Side-chain changes in a minibinder against an IPExxxVDY family protein

A binder at this site has to cover exposed aromatic rings while accommodating the charged and polar groups around them, which are costly to strip of water. The target is an IPExxxVDY family protein from a Bacteroidota bacterium, and the binder is a 66-residue helical miniprotein. All structures and binding effects are computed rather than measured, and may be mistaken.

Target sequence: MAKFTLDIEYDYDFNLIGLCCHARDYKICWSINNYLGFDFTRQDNLKLITKVSTSEFSFFYYEDEDAQQEYSLISNRGTGGLLLPEQKQADYFLKLSGPVSNKQMERLIGKLKELDIIITAFPIEVEHLKSKQNLLLE

Starting binder: GMTEEEKRRTRELLEELIRMIREGEYDAEFERADEELKRLYRKGGMNEEQEEIFEEFAEVYFHGYR

Structure prediction before any mutation:
Amino acid sequence: MAKFTLDIEYDYDFNLIGLCCHARDYKICWSINNYLGFDFTRQDNLKLITKVSTSEFSFFYYEDEDAQQEYSLISNRGTGGLLLPEQKQADYFLKLSGPVSNKQMERLIGKLKELDIIITAFPIEVEHLKSKQNLLLE
Amino acid sequence: GMTEEEKRRTRELLEELIRMIREGEYDAEFERADEELKRLYRKGGMNEEQEEIFEEFAEVYFHGYR
């Protein structure tokens, strides 16, 4: 095994949507389920451990088995700070893993914007995020 | 938005749903009330008191008294 090279690359092959919404996490999650027909359920909080603090973020999960897609709704505002400080304008993130076209993403963003509690929704280019490792969910 | 009667009904539904969740009652009555709340909520027009009860409902809904 002396010549073994383990090429471990973290999978950033997912889509990310920022959500601006003043409502609490429970209300935004309920509203998304109601309007989009999703079945998000609450998970244990996402924990971010740094040298100076531990922060916890609300975390909801939904799998669409027919579409082979996984959704995560995650608060940007935690007990000790922001999940993605470079995206401080976002209150929540919607992470989508699985096969999805640009057109499907545009349609999803459009539907999210139709919710009266969502101020705006916007795509986020994950490649350029400095804190993108914080979005690696198990 | 909602009429005054629909606002009163919305409050009643929220209170009933909270009770049913806390008691673990997820029968057909729960499903009917949940669907009716979803319909009324889309009309909008909740007052401040109803919004406060709604926040309680959403919290118990996801914390799993189910």
């Amino acid at each position: 095994m002396a010549k073994f090279t383990l090429d471990i690359e973290y999978d950033y092959d997912f889509n990310l949507i920022g959500l601006c919404c003043h409502a609490r996490d429970y209300k935004i999650c309920w509203s998304i389920n109601n309007y989009l027909g999703f079945d998000f359920t609450r998970q244990d909080n996402l924990k971010l451990i740094t040298k100076v603090s531990t922060s916890e973020f609300s975390f909801f999960y939904y799998e669409d088995e027919d579409a082979q897609q996984e959704y995560s709704l995650i608060s940007n505002r935690g007990t000790g700070g922001l999940l993605l400080p470079e995206q401080k304008q976002a209150d929540y993130f919607l992470k989508l893993s699985g096969p999805v076209s640009n057109k499907q993403m545009e349609r999803l963003i459009g539907k999210l914007k139709e919710l009266d509690i969502i101020i705006t929704a916007f795509p986020i280019e994950v490649e350029h995020l400095k804190s993108k490792q914080n979005l690696l969910l198990e | 938005g909602m009429t005054e009667e629909e606002k009163r009904r919305t409050r009643e539904l929220l209170e009933e749903l909270i009770r049913m969740i806390r008691e673990g009652e997820y029968d057909a009555e729960f499903e009917r009330a949940d669907e009716e709340l979803k319909r009324l909520y889309r009309k909008g027009g909740m007052n401040e008191e109803q919004e406060e009860i709604f926040e309680e409902f959403a919290e118990v809904y996801f914390h799993g008294y189910r």

Initially, binder helices 2 and 3 lie against the target helix bearing Y26, K27 and W30. Every change is made in the binder, and each mutant is built from and compared with the working design, the best so far.

Y41M/F54L/Y61F ranks lower than the starting design. All three original rings rest on target W30, and binder Y41 and F54 also touch target K27. The mutant has no reliable pose, so lost aromatic packing is only a plausible explanation.

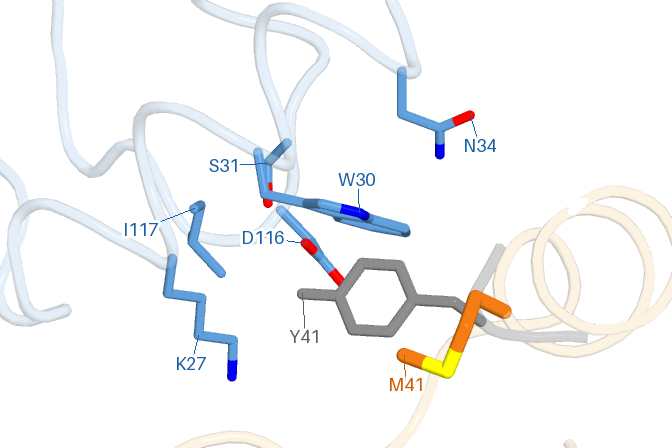
Y41M laid onto the earlier pose near target K27, W30 and S31, with the old side chain gray, the new one orange and target residues blue. Here and below, any dashes link polar atoms that lie close in one sampled model; only those that persist from model to model count as bonds in the text.

E55Q/F57Y/A58R is predicted to bind worse. The original residues contact target K27, W30 and Y26, respectively, but the mutant cannot be placed with confidence. Removing an acid and adding an arginine may be unfavorable beside the target's lysine.

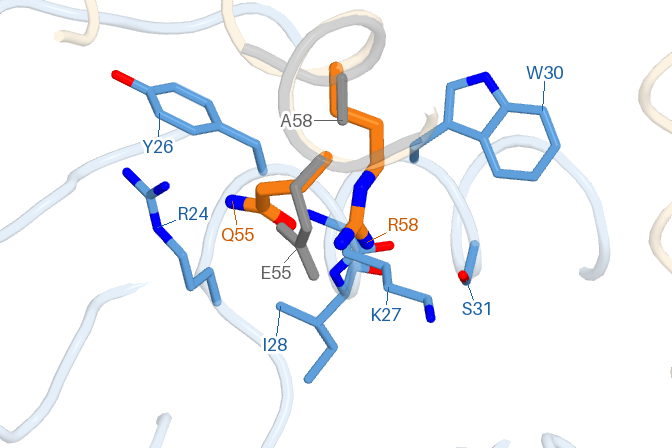
A58R and E55Q superimposed on the earlier pose, with target R24, Y26, K27 and W30.

Y41F/E55Q/Y61V scores below the working design, with an uncertain pose. It removes a hydroxyl and a negative charge near target K27, along with a ring that lies on target W30. Their separate effects are unresolved.

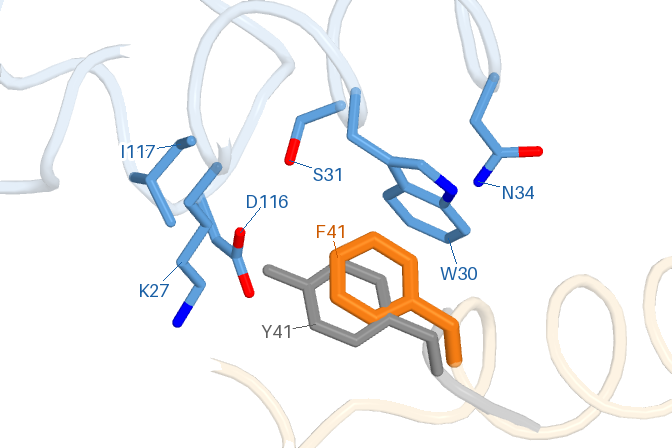
Y41F laid onto the earlier pose, with target K27, W30, S31 and N34.

With I53L/A58L, predicted binding is much stronger, and this mutant becomes the working design. In helix 3, A58 touches only target Y26, whereas L58 reaches target Y26, K27 and W30. Binder R66 also gains a backbone-to-backbone hydrogen bond with target R42. Position 53 has no stable contact in either form, so leucine filling space between the target's rings is the likelier cause, although it is not tested alone.

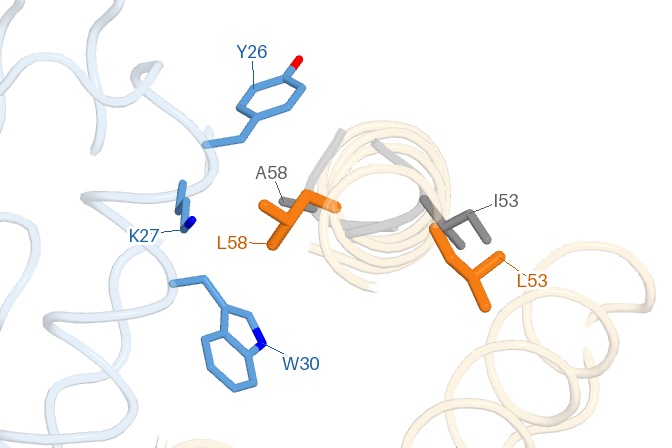
A58L and I53L, with target Y26, K27 and W30.

E51K/E59P/F62V ranks far lower and yields no dependable pose. Binder E51 and E59 form salt bridges with target K27 and R24, while F62 nestles among target Y26, C29, W30, R42 and F60. Charge reversal, proline within a helix and loss of a large ring could each be damaging.

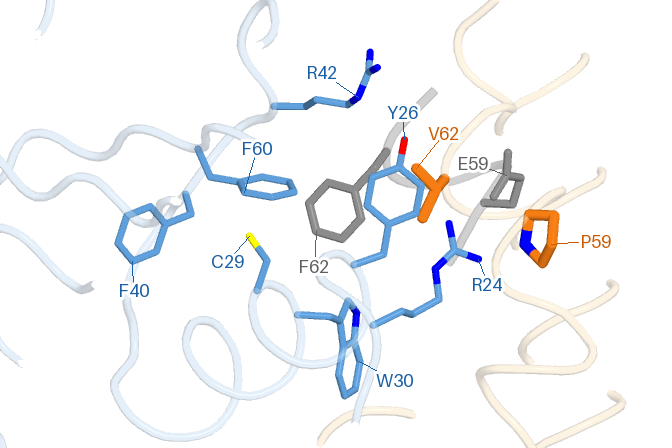
F62V and E59P on the earlier pose, with target R24, Y26, C29, W30 and F60.

E6D/E55D is predicted to destabilize the complex. Binder position 6, in helix 1, makes no lasting contact. In the working design E55 forms a salt bridge with target R24, which D55 only grazes, probably because aspartate is one methylene shorter.

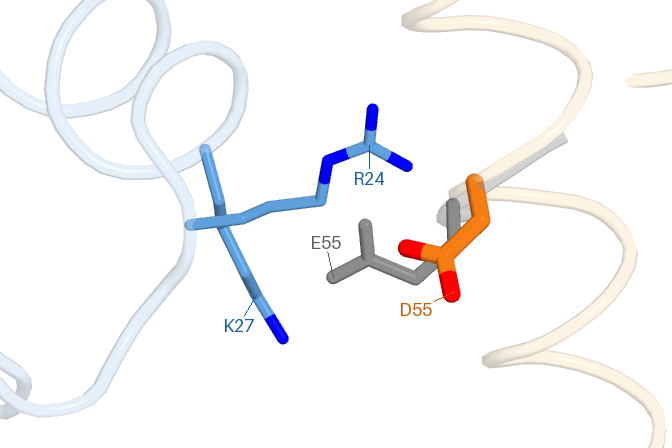
E55D, with target R24 and K27.

E6D/E25R/G64L scores above the working design and replaces it. None of these positions holds a steady contact before or after, so the contacts do not explain the gain. Replacing glycine may stabilize helix 3, but that is conjecture.

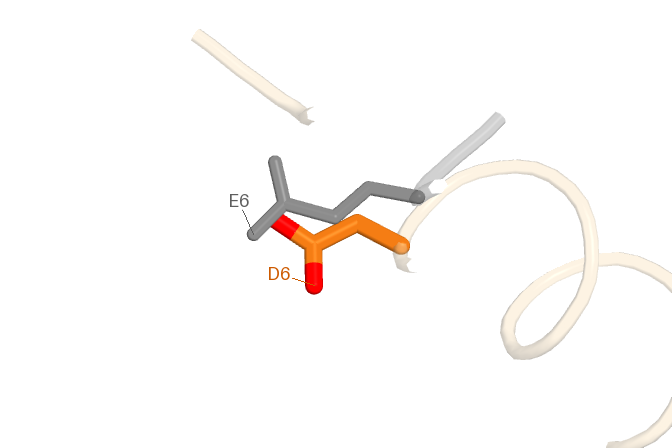
E6D, with no target residue close enough to be drawn.

A33K/E55D is predicted to bind much worse. Binder A33, in helix 2, makes no stable contact, and E55 now only brushes target R24 and K27. These sparse contacts do not account for the drop, and the mutant's pose is unreliable.

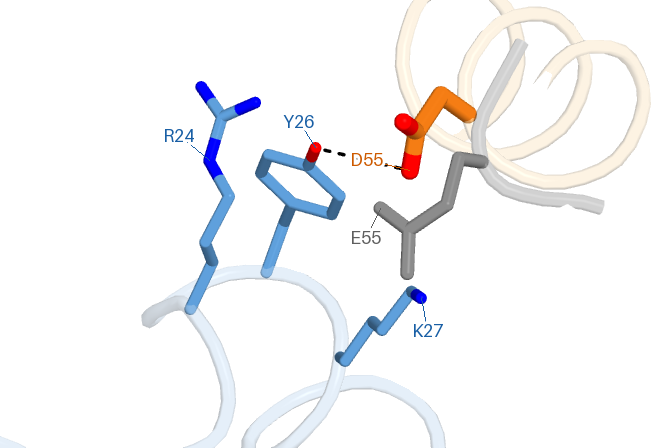
E55D, with target R24, Y26 and K27.

For E55Y/F62M, predicted binding is far weaker, again without a trustworthy pose. Binder E55 is peripheral, whereas F62 packs among target Y26, C29, W30 and F60 and contacts target R42 through both packing and a backbone hydrogen bond. Methionine, like valine earlier, may be a poor substitute for a flat ring, though neither is tested alone.

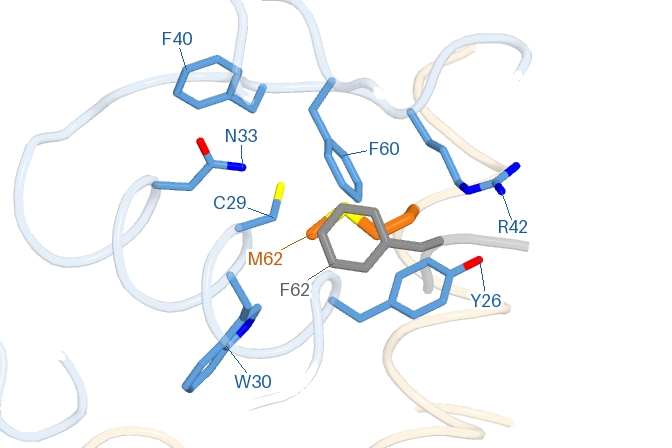
F62M, with target Y26, C29, W30, R42 and F60.

E59I/H63R scores far below the working design. Binder I59 still lies on target Y26 but cannot keep the salt bridge to target R24, and R63 loses the histidine's hydrogen bond and packing with target Y26. Binder F54 also leaves target K27, and binder R66 releases target D39 and T41. The more positive surface may suit this arginine-flanked edge poorly.

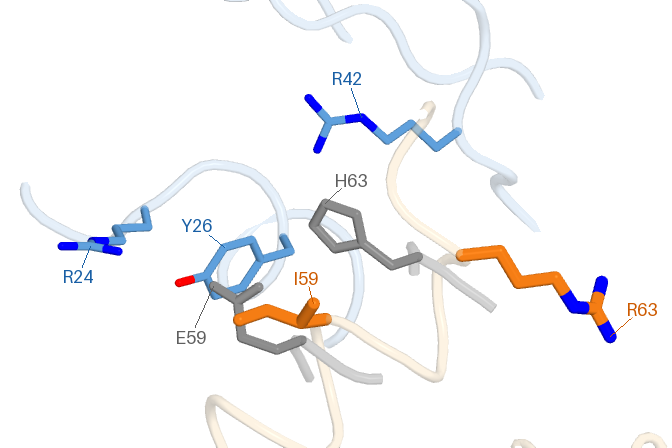
E59I and H63R, with target R24, Y26 and R42.

E51D/F57W ranks lower. The salt bridge from binder position 51 to target K27 dwindles to a faint contact, as does the packing of position 57 on target W30. Binder Y41 and R42 gain packing on target Y35, but this apparently does not compensate for a shorter acid and a bulkier ring.

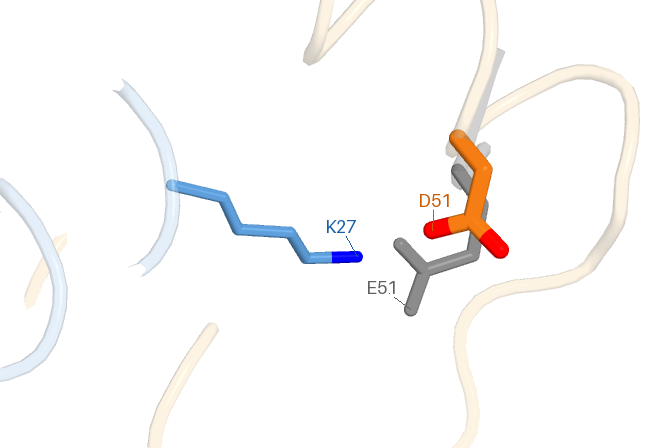
E51D, with target K27.

Y41G/L58K is predicted to destabilize the complex greatly, and no pose can be assigned with confidence. Glycine removes a ring from target W30 and tends to loosen helices. Lysine replaces the leucine between target Y26, K27 and W30, where positive charge is probably unwelcome.

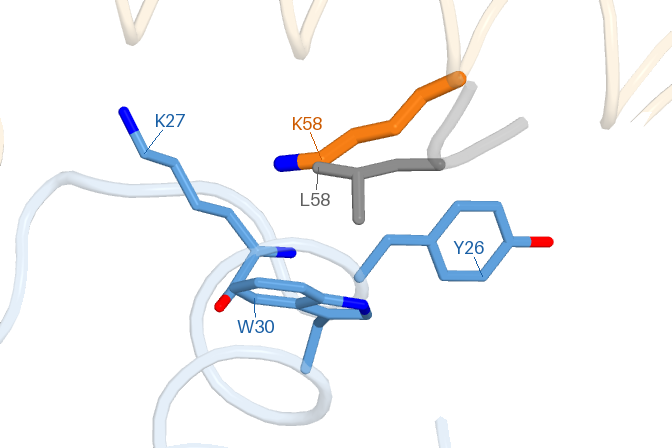
L58K superimposed on the earlier pose, with target Y26, K27 and W30.

F57Y/E59Q/R66L ranks much lower. Binder Y57 scarcely reaches target W30, Q59 trades the salt bridge with target R24 for a hydrogen bond to target Y26, and L66 loses the arginine's contacts with target D39, T41 and R42. Binder E55 and L64 take up contact with target Y26 as H63 leaves it, and F62 loses its packing on target R42. The lost charge pairs may outweigh the new contacts.

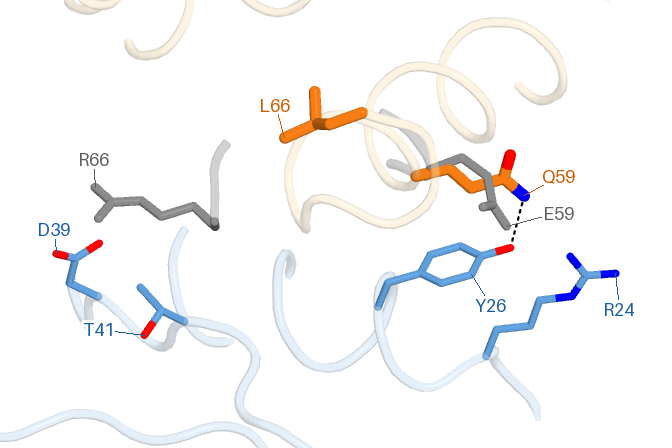
E59Q and R66L, with target R24, Y26, D39 and T41.

With G1S/K38M/H63E, predicted binding is much weaker and the pose is undetermined. Binder G1 has no steady contact, K38 lies on target W30 and N34 with a backbone hydrogen bond to the latter, and H63 engages target Y26. The loss cannot be assigned to one change.

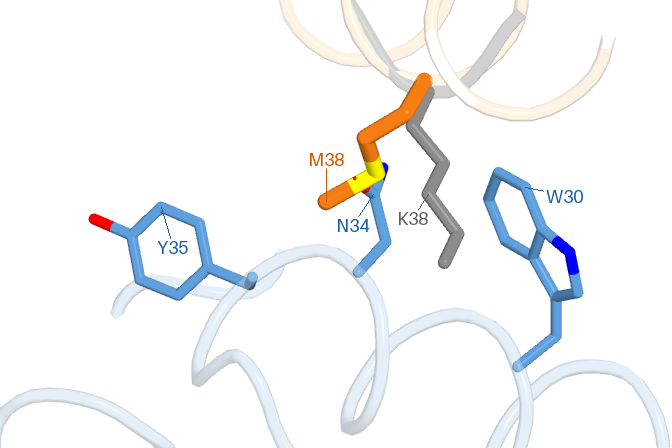
K38M laid onto the earlier pose, with target W30, N34 and Y35.

E55D/H63E is predicted to bind worse. Binder E63 preserves the contacts with target Y26 and adds a salt bridge to target R42, while D55 has no stable partner. However, binder L37 leaves target W30, F62 loses its packing on target R42, and binder R66 loses its bridge to target D39. The new ion pair may come at the expense of existing contacts.

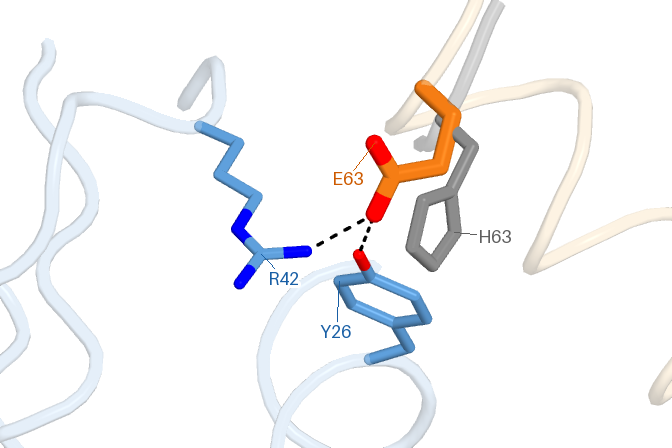
H63E, with target Y26 and R42.

D34I/Q50L/E55D ranks higher and is carried forward. Binder positions 34 and 50 make no steady contact before or after, but D55 now forms a salt bridge with target K27. Binder Y41 gains a hydrogen bond to target S31, and both it and binder R42 pack on target Y35. Meanwhile binder H63 leaves target Y26 and F62 stops packing on target R42. Because E55D also occurs in lower-ranked mutants, its value probably depends on context, perhaps a shift in pose caused by the accompanying changes.

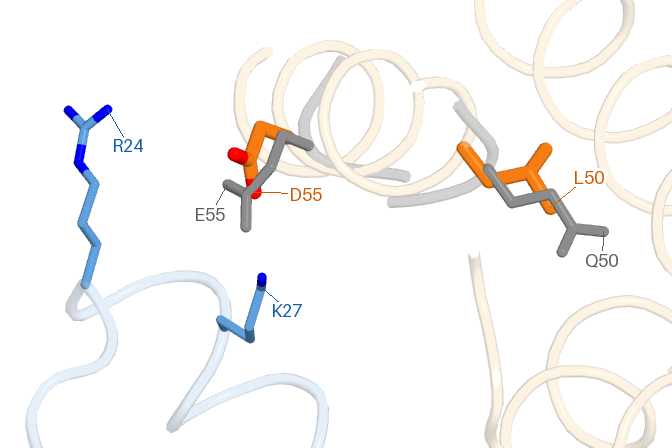
E55D and Q50L, with target R24 and K27.

Y41F/R42K/R66P scores far below the working design. Binder F41 lacks the hydroxyl that bonds to target S31 and only skims target W30 and Y35. Binder K42 loses the arginine's hydrogen bonds to target N34 and its packing on target N34 and Y35. Proline, which has neither a charge nor a backbone NH, gives up the links to target D39 and R42. Binder I34 reaches target W30, but K38 loses its packing there and its hydrogen bond to target N34. Both edges of the interface appear to loosen.

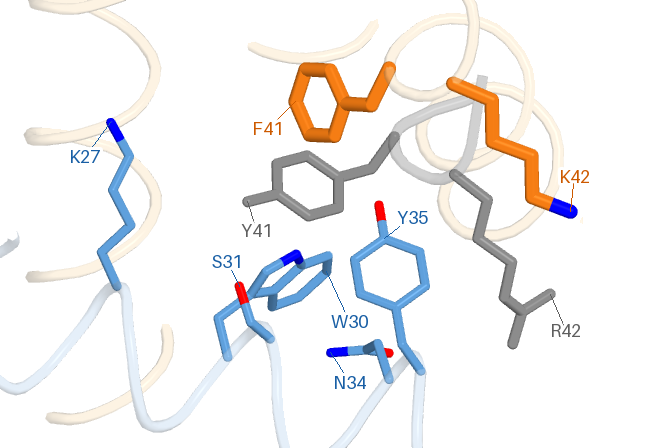
Y41F and R42K, with target K27, W30, S31, N34 and Y35.

The best design overall carries E6D/E25R/D34I/Q50L/I53L/E55D/A58L/G64L. It ranks far higher than the start and has a confidently predicted interface.

Final binder: GMTEEDKRRTRELLEELIRMIREGRYDAEFERAIEELKRLYRKGGMNEELEELFDEFLEVYFHLYR

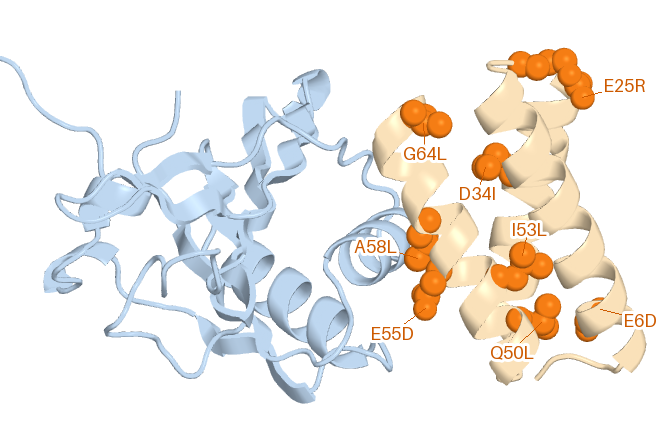
The final complex, with the target pale blue, the binder pale orange and side chains that differ from the start as orange spheres.

The predictions favor a binder that surrounds target W30 with nonpolar surface, supplied by L37, the aliphatic part of K38, and the rings of Y41, F54, F57 and Y61. They favor leucine at binder position 58, between target Y26, K27 and W30, and phenylalanine at 62, against target Y26, C29, W30 and F60. Around this core, binder acids at 51 and 55 pair with target K27, and E59 pairs with target R24. Glutamate is preferred at 51, while the better length at 55 depends on context. At one edge, the hydroxyl of binder Y41 and the guanidinium of binder R42 bond to target S31 and N34. At the other, binder R66 holds target D39 and the backbone of target R42.

The predictions disfavor positive charge at binder positions 51, 58 and 63, smaller side chains in place of the core rings, larger rings at 57, loss of the acid at 59, and proline at 59 or 66. Every mutant combines several changes, so these preferences are inferences from groups of changes.